Side-chain swaps in an antibody Fv directed at bovine NFATC1

A histidine, able both to stack against rings and to form hydrogen bonds, sits on a strand of bovine NFATC1 (nuclear factor of activated T-cells, cytoplasmic 1) in the surface considered here. All structures and binding outcomes below come from a model, and none has been measured.

Target sequence: PSLPALDWQLPSHSGPYELRIEVQPKSHHRAHYETEGSRGAVKASAGGHPSVQLHGYVESEPLTLQLFIGTADDRLLRPHAFYQVHRITGKTVSTASHEAVVCSTKVLEIPLLPENNMRATIDCAGILKLRNSDIELRKGETDIGRKNTRVRLVFRVHIPQPNGRTLSLQVASNPIECSQRSA

Starting Fv: VH: QVQLQESGPGLVKPSETLSLTCTVSGGSISSYYVHWVRQAPGKGLEWLGVIYWSGSTDYNTPFTSRLTISVDTSKNQFSLKLSSVTAADTAVYYCARGYRYDWSGYFDYWGQGTLVTVSS VL: EIVLTQSPDFQSVTPKEKVTITCRASQSIGSSIHWYQQKPDQSPKLLIKYASQSFSGIPSRFSGSGSGTDFTLTINSLEAEDAATYYCHQSSSLPYTFGQGTKLEIK

Here is the predicted structure of the unmutated complex.
């Protein structure tokens, strides 16, 4: 029983469940290269950080929220070739997280806890810009990273079902522009 | 039965590095994560940090520049290093367990603790 | 950082009486609070997890309640072996924090 590939299109709502972004990220976040200092966590428009909630889940078991960086300008949502999520730590971060790698894409794993009404504050996620030399190009892709600077935060949750199957939900944020541009 | 045991030198000189290990028996190291907690004599409990099964860490704010928590999976050992110690770092040091699959926030198993005295 | 404030700091109690210890959080933590007992020269021992869930093997005289910011540990018929220091601990957000402790002694 494998989980859906990261480029598989998944609904945000199924049966009683809905995965929803309650607080959207700002429309701009300057990403950093690995050799630069971190630019900190993605923030929300009104201050604070994005938040995500799973509605309709009434069980007592915690779940894991996945976060990865997806495309904003493609017809289909898929992992971004030029940007990866980066785990942020330090005094401003209250949300536990850890990194994993799924088919060359970094994924941040974040708890969804029943005691927090299945809501997570995303204060632990930054955006890393890959260098051209570090990019694993998919079949048919070209090196257009300088022009492909818009991303979305993509969230997934996998909900075990009584029948042994897993129900998977996905939601993507509003686009985030990762380059700095003059007005 | 999971058991945790702290070990290391009981006396450390000021400005040097305190180094401790937590040896785990009776369970798979990949099934849980380890917290470090300390208690100064006559004082309360202070959470220092955690290492997750992935090797990622989080540290309490006052310790971010001085604390390193690591794991050696081949030895079923977790390690704590605290640099530039002072008398204020004199405490009993505990390792304690969280369970991976329920993201547990409570510590169900604790080591017996080891006293470290920082004295010139 | 979430501050946990316990009350009282110290209490001298008579066996078989009911004892109540409170823990107040500086902001809402839902039910992400846990209670530990620490006897002299021993490691802490988990009593109650997630505000009200008794840990395995814990005597039924120990119970917990509360949510949000106000939490209570109750010992419904104190026994002599319950003389110890009790700590609350929050796991809602990093850094994890503990209350300052409540010491119970037997009269």

Numbering runs sequentially along each chain. Binder residues are labelled heavy or light, and all others belong to the target. Each variant is built on the template, the best design so far. The first template is the starting Fv, which cannot be placed on the target with confidence.

1. Heavy W53Y with light G30Y is predicted to leave binding as poor as before. The swaps trade an indole for a smaller phenol in CDR-H2 and add a ring to CDR-L1. Neither design has a reliable pose from which to read contacts, and the template stays.

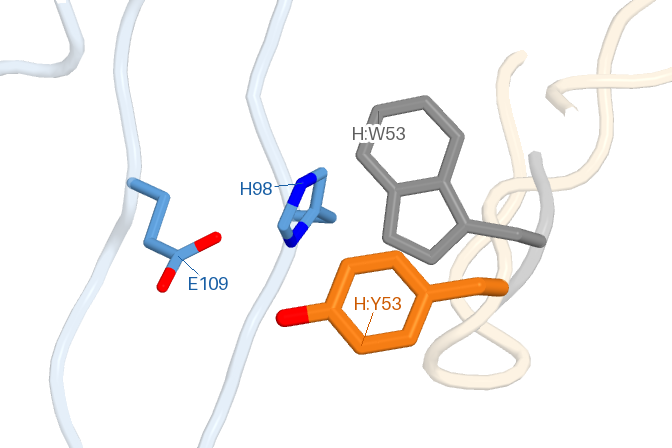
Heavy W53Y with target H98 and E109, showing the old side chain in gray, the new one in orange and target residues in blue. Dashes in these pictures mark polar contacts in a single prediction; the text follows the consensus of the predictions, so the two can differ.

2. Heavy W53Y/D102P brings no predicted change in binding. Proline removes a negative charge from CDR-H3 and restricts its backbone, but the placement of the Fv remains uncertain and the variant is dropped.

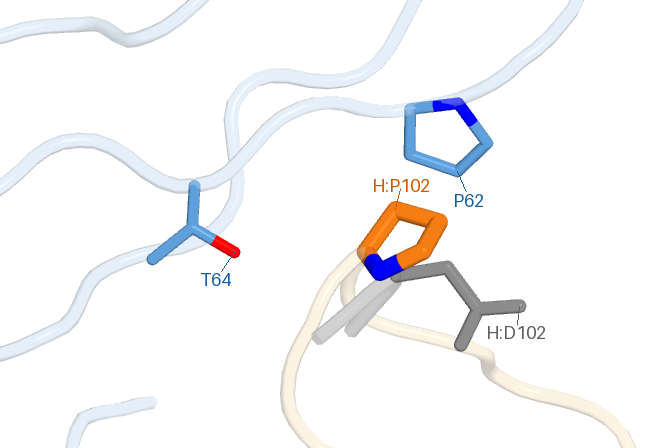
Heavy D102P with target P62 and T64, the old binder overlaid on the new pose.

3. Heavy W53Y with light S91H is predicted to bind as poorly as the template. Histidine puts a larger polar side chain into CDR-L3, still without a dependable pose. The variant nevertheless becomes the template, so both swaps carry forward.

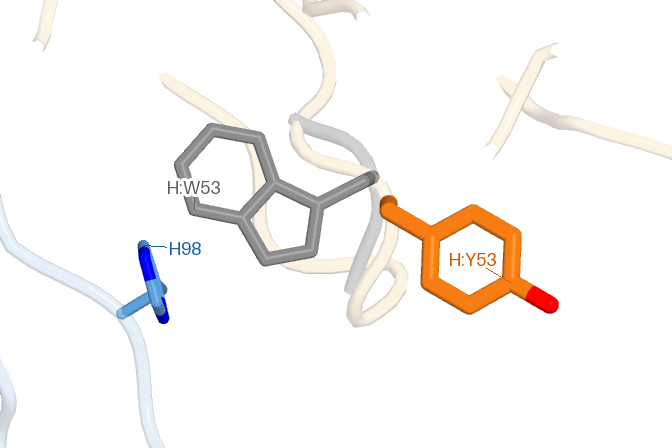
Heavy W53Y with target H98.

4. With heavy Y101S and light H91S, predicted binding stays poor. CDR-H3 loses an aromatic ring and CDR-L3 regains its original serine. No contacts can be assigned with confidence, and the template is unchanged.

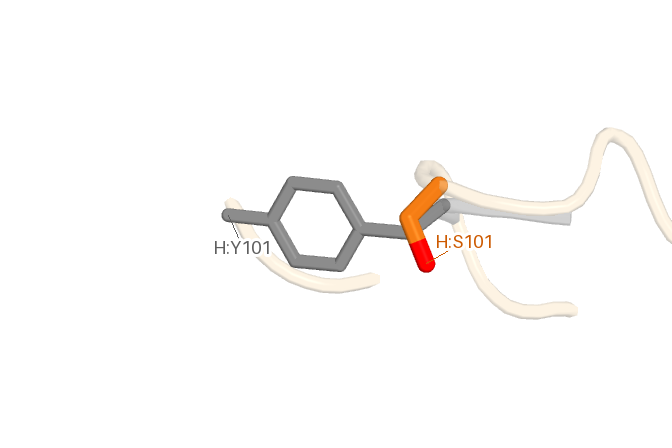
Heavy Y101S, with no target residue near enough to be drawn.

5. Heavy S56D/T61D with light H91S is predicted neither to strengthen nor to weaken binding. Carboxylates enter CDR-H2 and the nearby framework as the light-chain histidine leaves. The pose is still unresolved, and this variant is set aside.

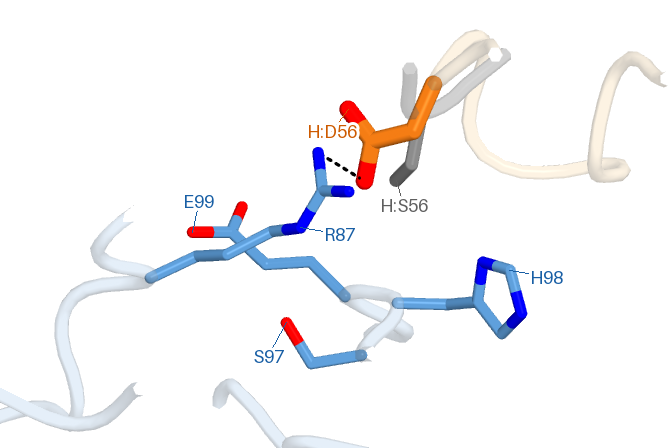
Heavy S56D with target R87, S97, H98 and E99.

6. Heavy S104Y with light H91S leaves predicted binding at the same low level. Adding a ring to CDR-H3 while taking one from CDR-L3 yields no trustworthy interface, so the template stands.

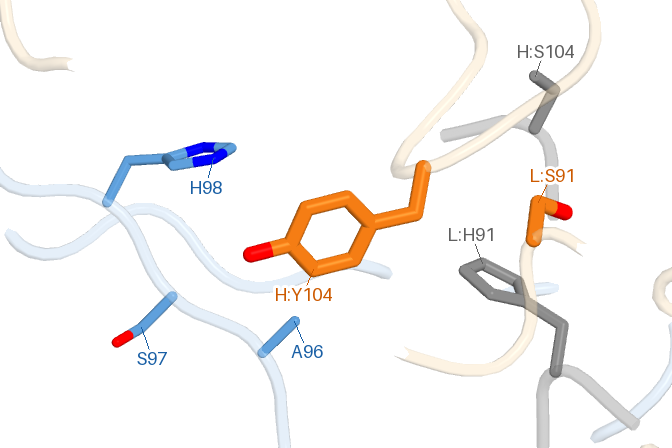
Heavy S104Y and light H91S with target A96, S97 and H98.

7. Heavy S56D is predicted to strengthen binding greatly. The Fv now takes a defined pose, in which the CDR-H2 aspartate lies against the strand residues R87 and H98 and hydrogen-bonds to the backbone of E99. A carboxylate is a good hydrogen-bond acceptor and suits the neighbourhood of an arginine, which plausibly outweighs the like charge of E99 close by. The same swap brings no gain in variant 5, so its benefit appears to require keeping light H91, avoiding heavy T61D, or both. This variant becomes the template.

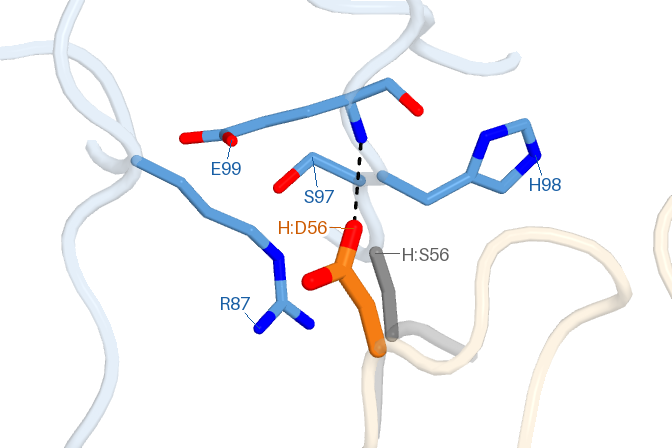
Heavy S56D with target R87, S97, H98 and E99.

8. Heavy D56S with light H91S/S92Y is predicted to weaken binding sharply. The swaps remove the aspartate that meets R87, H98 and E99, along with the histidine that hydrogen-bonds to E115 in the template. Light S92 only grazes S94 and N116, and the pose becomes too uncertain to show what a tyrosine does there. The template is retained.

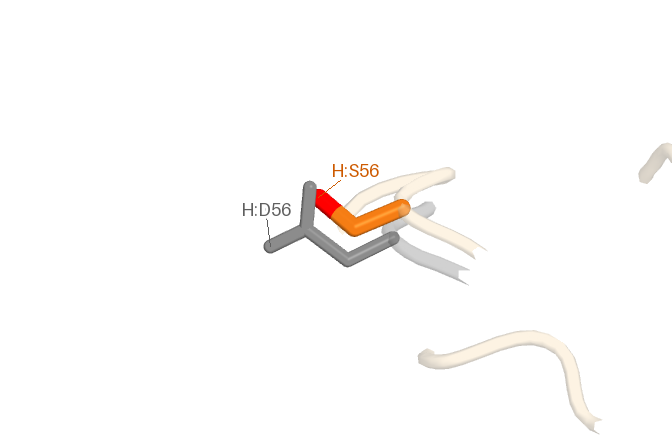
Heavy D56S, the old binder overlaid on the new pose, with no target residue near enough to be drawn.

9. For heavy D56S with light H91S/Y96W, the prediction is much weaker binding. Light Y96 in CDR-L3 makes only marginal contact with A96, and its larger replacement cannot be located reliably on the target. The two reversions shared with variant 8 are the likelier cause, and the variant is discarded.

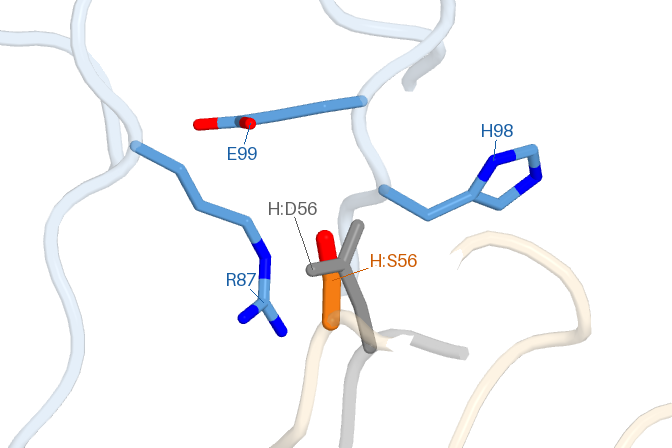
Heavy D56S with target R87, H98 and E99.

10. Heavy D56S/D102G with light H91S is predicted to weaken binding severely. Heavy D102 merely brushes P62, so glycine forfeits little direct contact, yet the defined pose is lost and the template stays. Variants 8 to 10 together point to heavy D56, light H91 or both as supports of the interface, without separating them.

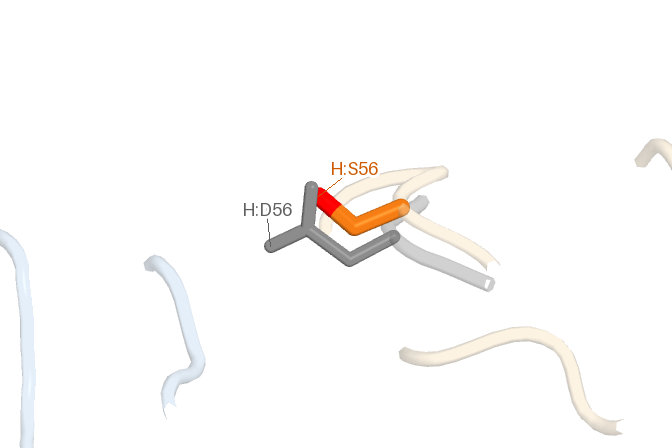
Heavy D56S, the old binder superimposed on the new pose, with no target residue in drawing range.

11. Heavy Y101S with light S32N/S92Y is predicted to strengthen binding. In CDR-L1, light N32 keeps the hydrogen bond that serine made to E115 and also rests against that loop residue. Light Y92 lies against N116, which the shorter serine hardly reached. Heavy Y101 had only skimmed P62, and its replacement has no lasting contact. Elsewhere, heavy R100 gains a salt bridge to E109, while light H91 loses its bond to E115. A closer fit to the loop and the new ion pair may both contribute, but no swap can be credited alone. All three pass into the new template.

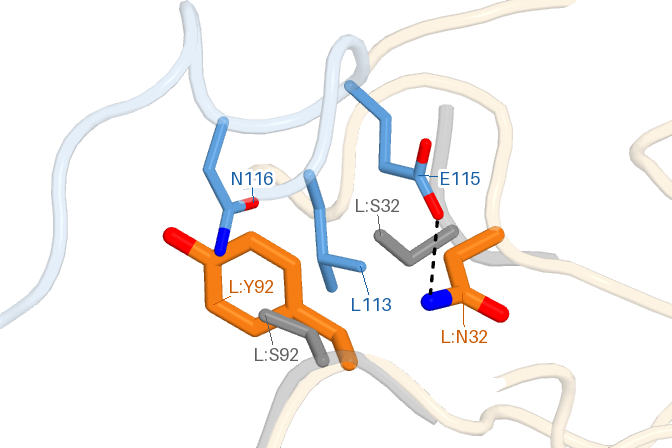
Light S32N/S92Y with target L113, E115 and N116.

12. Light H91Y/Y96W is predicted to weaken binding. Light Y91 reaches L113 and E115 and hydrogen-bonds to the latter, where the histidine had no persistent contact, while light W96 remains at the fringe of A96. Light N32 shifts its hydrogen bond from E115 to N116, and heavy R100 loses its salt bridge to E109. Heavy S54 now meets H98, and heavy D56 is no longer close to the charge of E99. The bulkier pair may displace the Fv enough to cost more than it adds. Neither swap is kept.

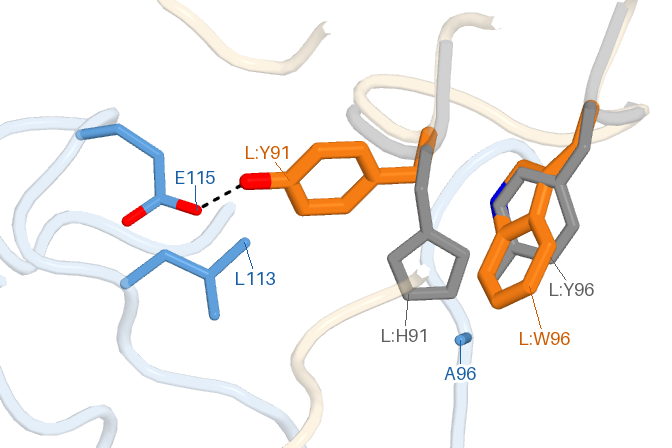
Light H91Y/Y96W with target A96, L113 and E115.

13. Heavy S104R leaves predicted binding about the same. Where serine had no stable contact, the CDR-H3 arginine stretches across P62, L113 and E115, hydrogen-bonds to the S60 backbone and forms a salt bridge with E115. Heavy Y53 also gains a hydrogen bond to H98. However, light N32 loses its hold on E115, which suggests that the glutamate exchanges one partner for another with little net benefit. The template keeps its serine.

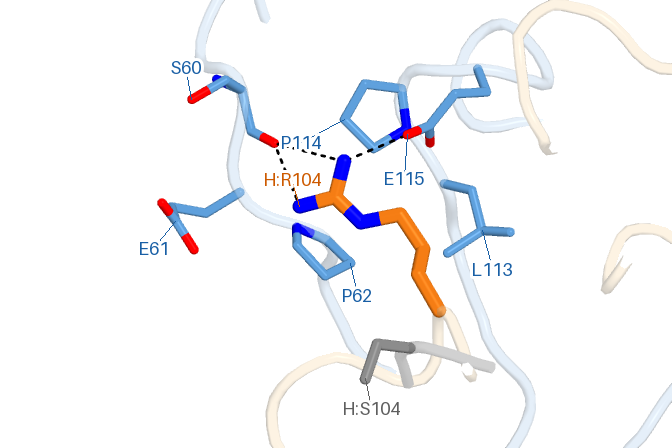
Heavy S104R with target S60, E61, P62, L113, P114 and E115.

14. Light Y92D is predicted to weaken binding. The ring that lay against N116 gives way to a short carboxylate that scarcely reaches S94 or N116. Light N32 switches its hydrogen bond from E115 to N116, light S31 comes against E115, and heavy D102 ends up near the like-charged E61. Lost packing and added repulsion are plausible causes, and the tyrosine stays.

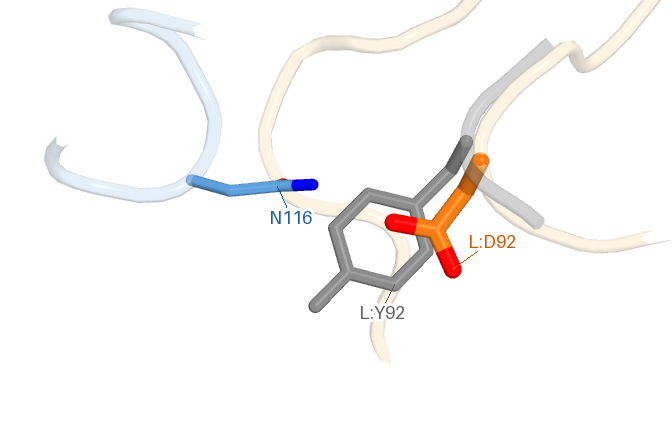
Light Y92D with target N116.

15. Light Q53R/H91S is predicted to weaken binding greatly. The pose is no longer reliable, although neither light Q53 in CDR-L2 nor light H91 touches the target consistently in the template, so the contacts do not explain the result. The histidine may help shape the binding loops, or the arginine may be disruptive. The variant is dropped.

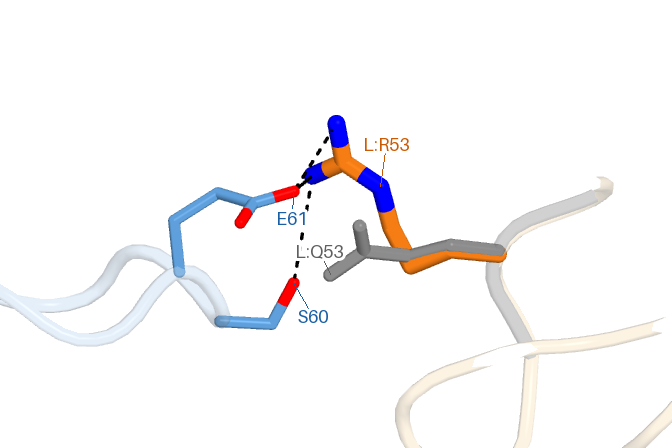
Light Q53R with target S60 and E61, the old binder overlaid on the new pose.

The best design overall is variant 11, which carries heavy W53Y/S56D/Y101S and light S32N/S91H/S92Y. It is predicted to bind far more strongly than the starting Fv, with moderate confidence in the modelled interface.

Final Fv: VH: QVQLQESGPGLVKPSETLSLTCTVSGGSISSYYVHWVRQAPGKGLEWLGVIYYSGDTDYNTPFTSRLTISVDTSKNQFSLKLSSVTAADTAVYYCARGYRSDWSGYFDYWGQGTLVTVSS VL: EIVLTQSPDFQSVTPKEKVTITCRASQSIGSNIHWYQQKPDQSPKLLIKYASQSFSGIPSRFSGSGSGTDFTLTINSLEAEDAATYYCHQHYSLPYTFGQGTKLEIK

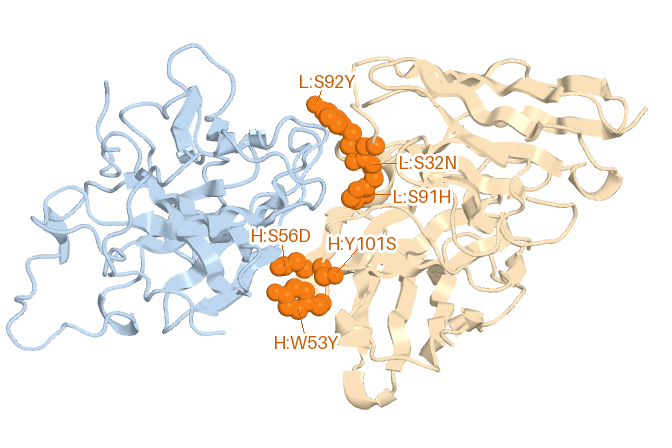
The final complex, with the target in pale blue, the binder in pale orange and side chains that differ from the start as orange spheres.

On the target's strands, the predictions favor aromatic side chains around H98, flanked by complementary charges. Heavy Y33, Y52, Y53 and W103 surround the histidine, with heavy Y33 hydrogen-bonding to it and heavy Y53 to E109. Heavy W103 also covers A96, E109, I110 and P111 and hydrogen-bonds to T64. R87 is met by heavy D56, the backbone of heavy T57 and a salt bridge from heavy D58, while E109 pairs with heavy R100. Among these, only the aspartate at heavy 56 has its benefit isolated by a single swap.

On the target's loops, the predictions favor a ring at light 92 against N116, in a design where the amide of light N32 engages E115 and light S93 and L94 lie along target S94. They also favor keeping histidine at light 91, since every design with serine there lacks a reliable pose, although that swap is never made alone. They argue against serine at heavy 56, aspartate at light 92 and larger rings at light 91 and 96 together, and they show no gain from a long basic side chain at heavy 104, whose new contacts come at the expense of existing ones.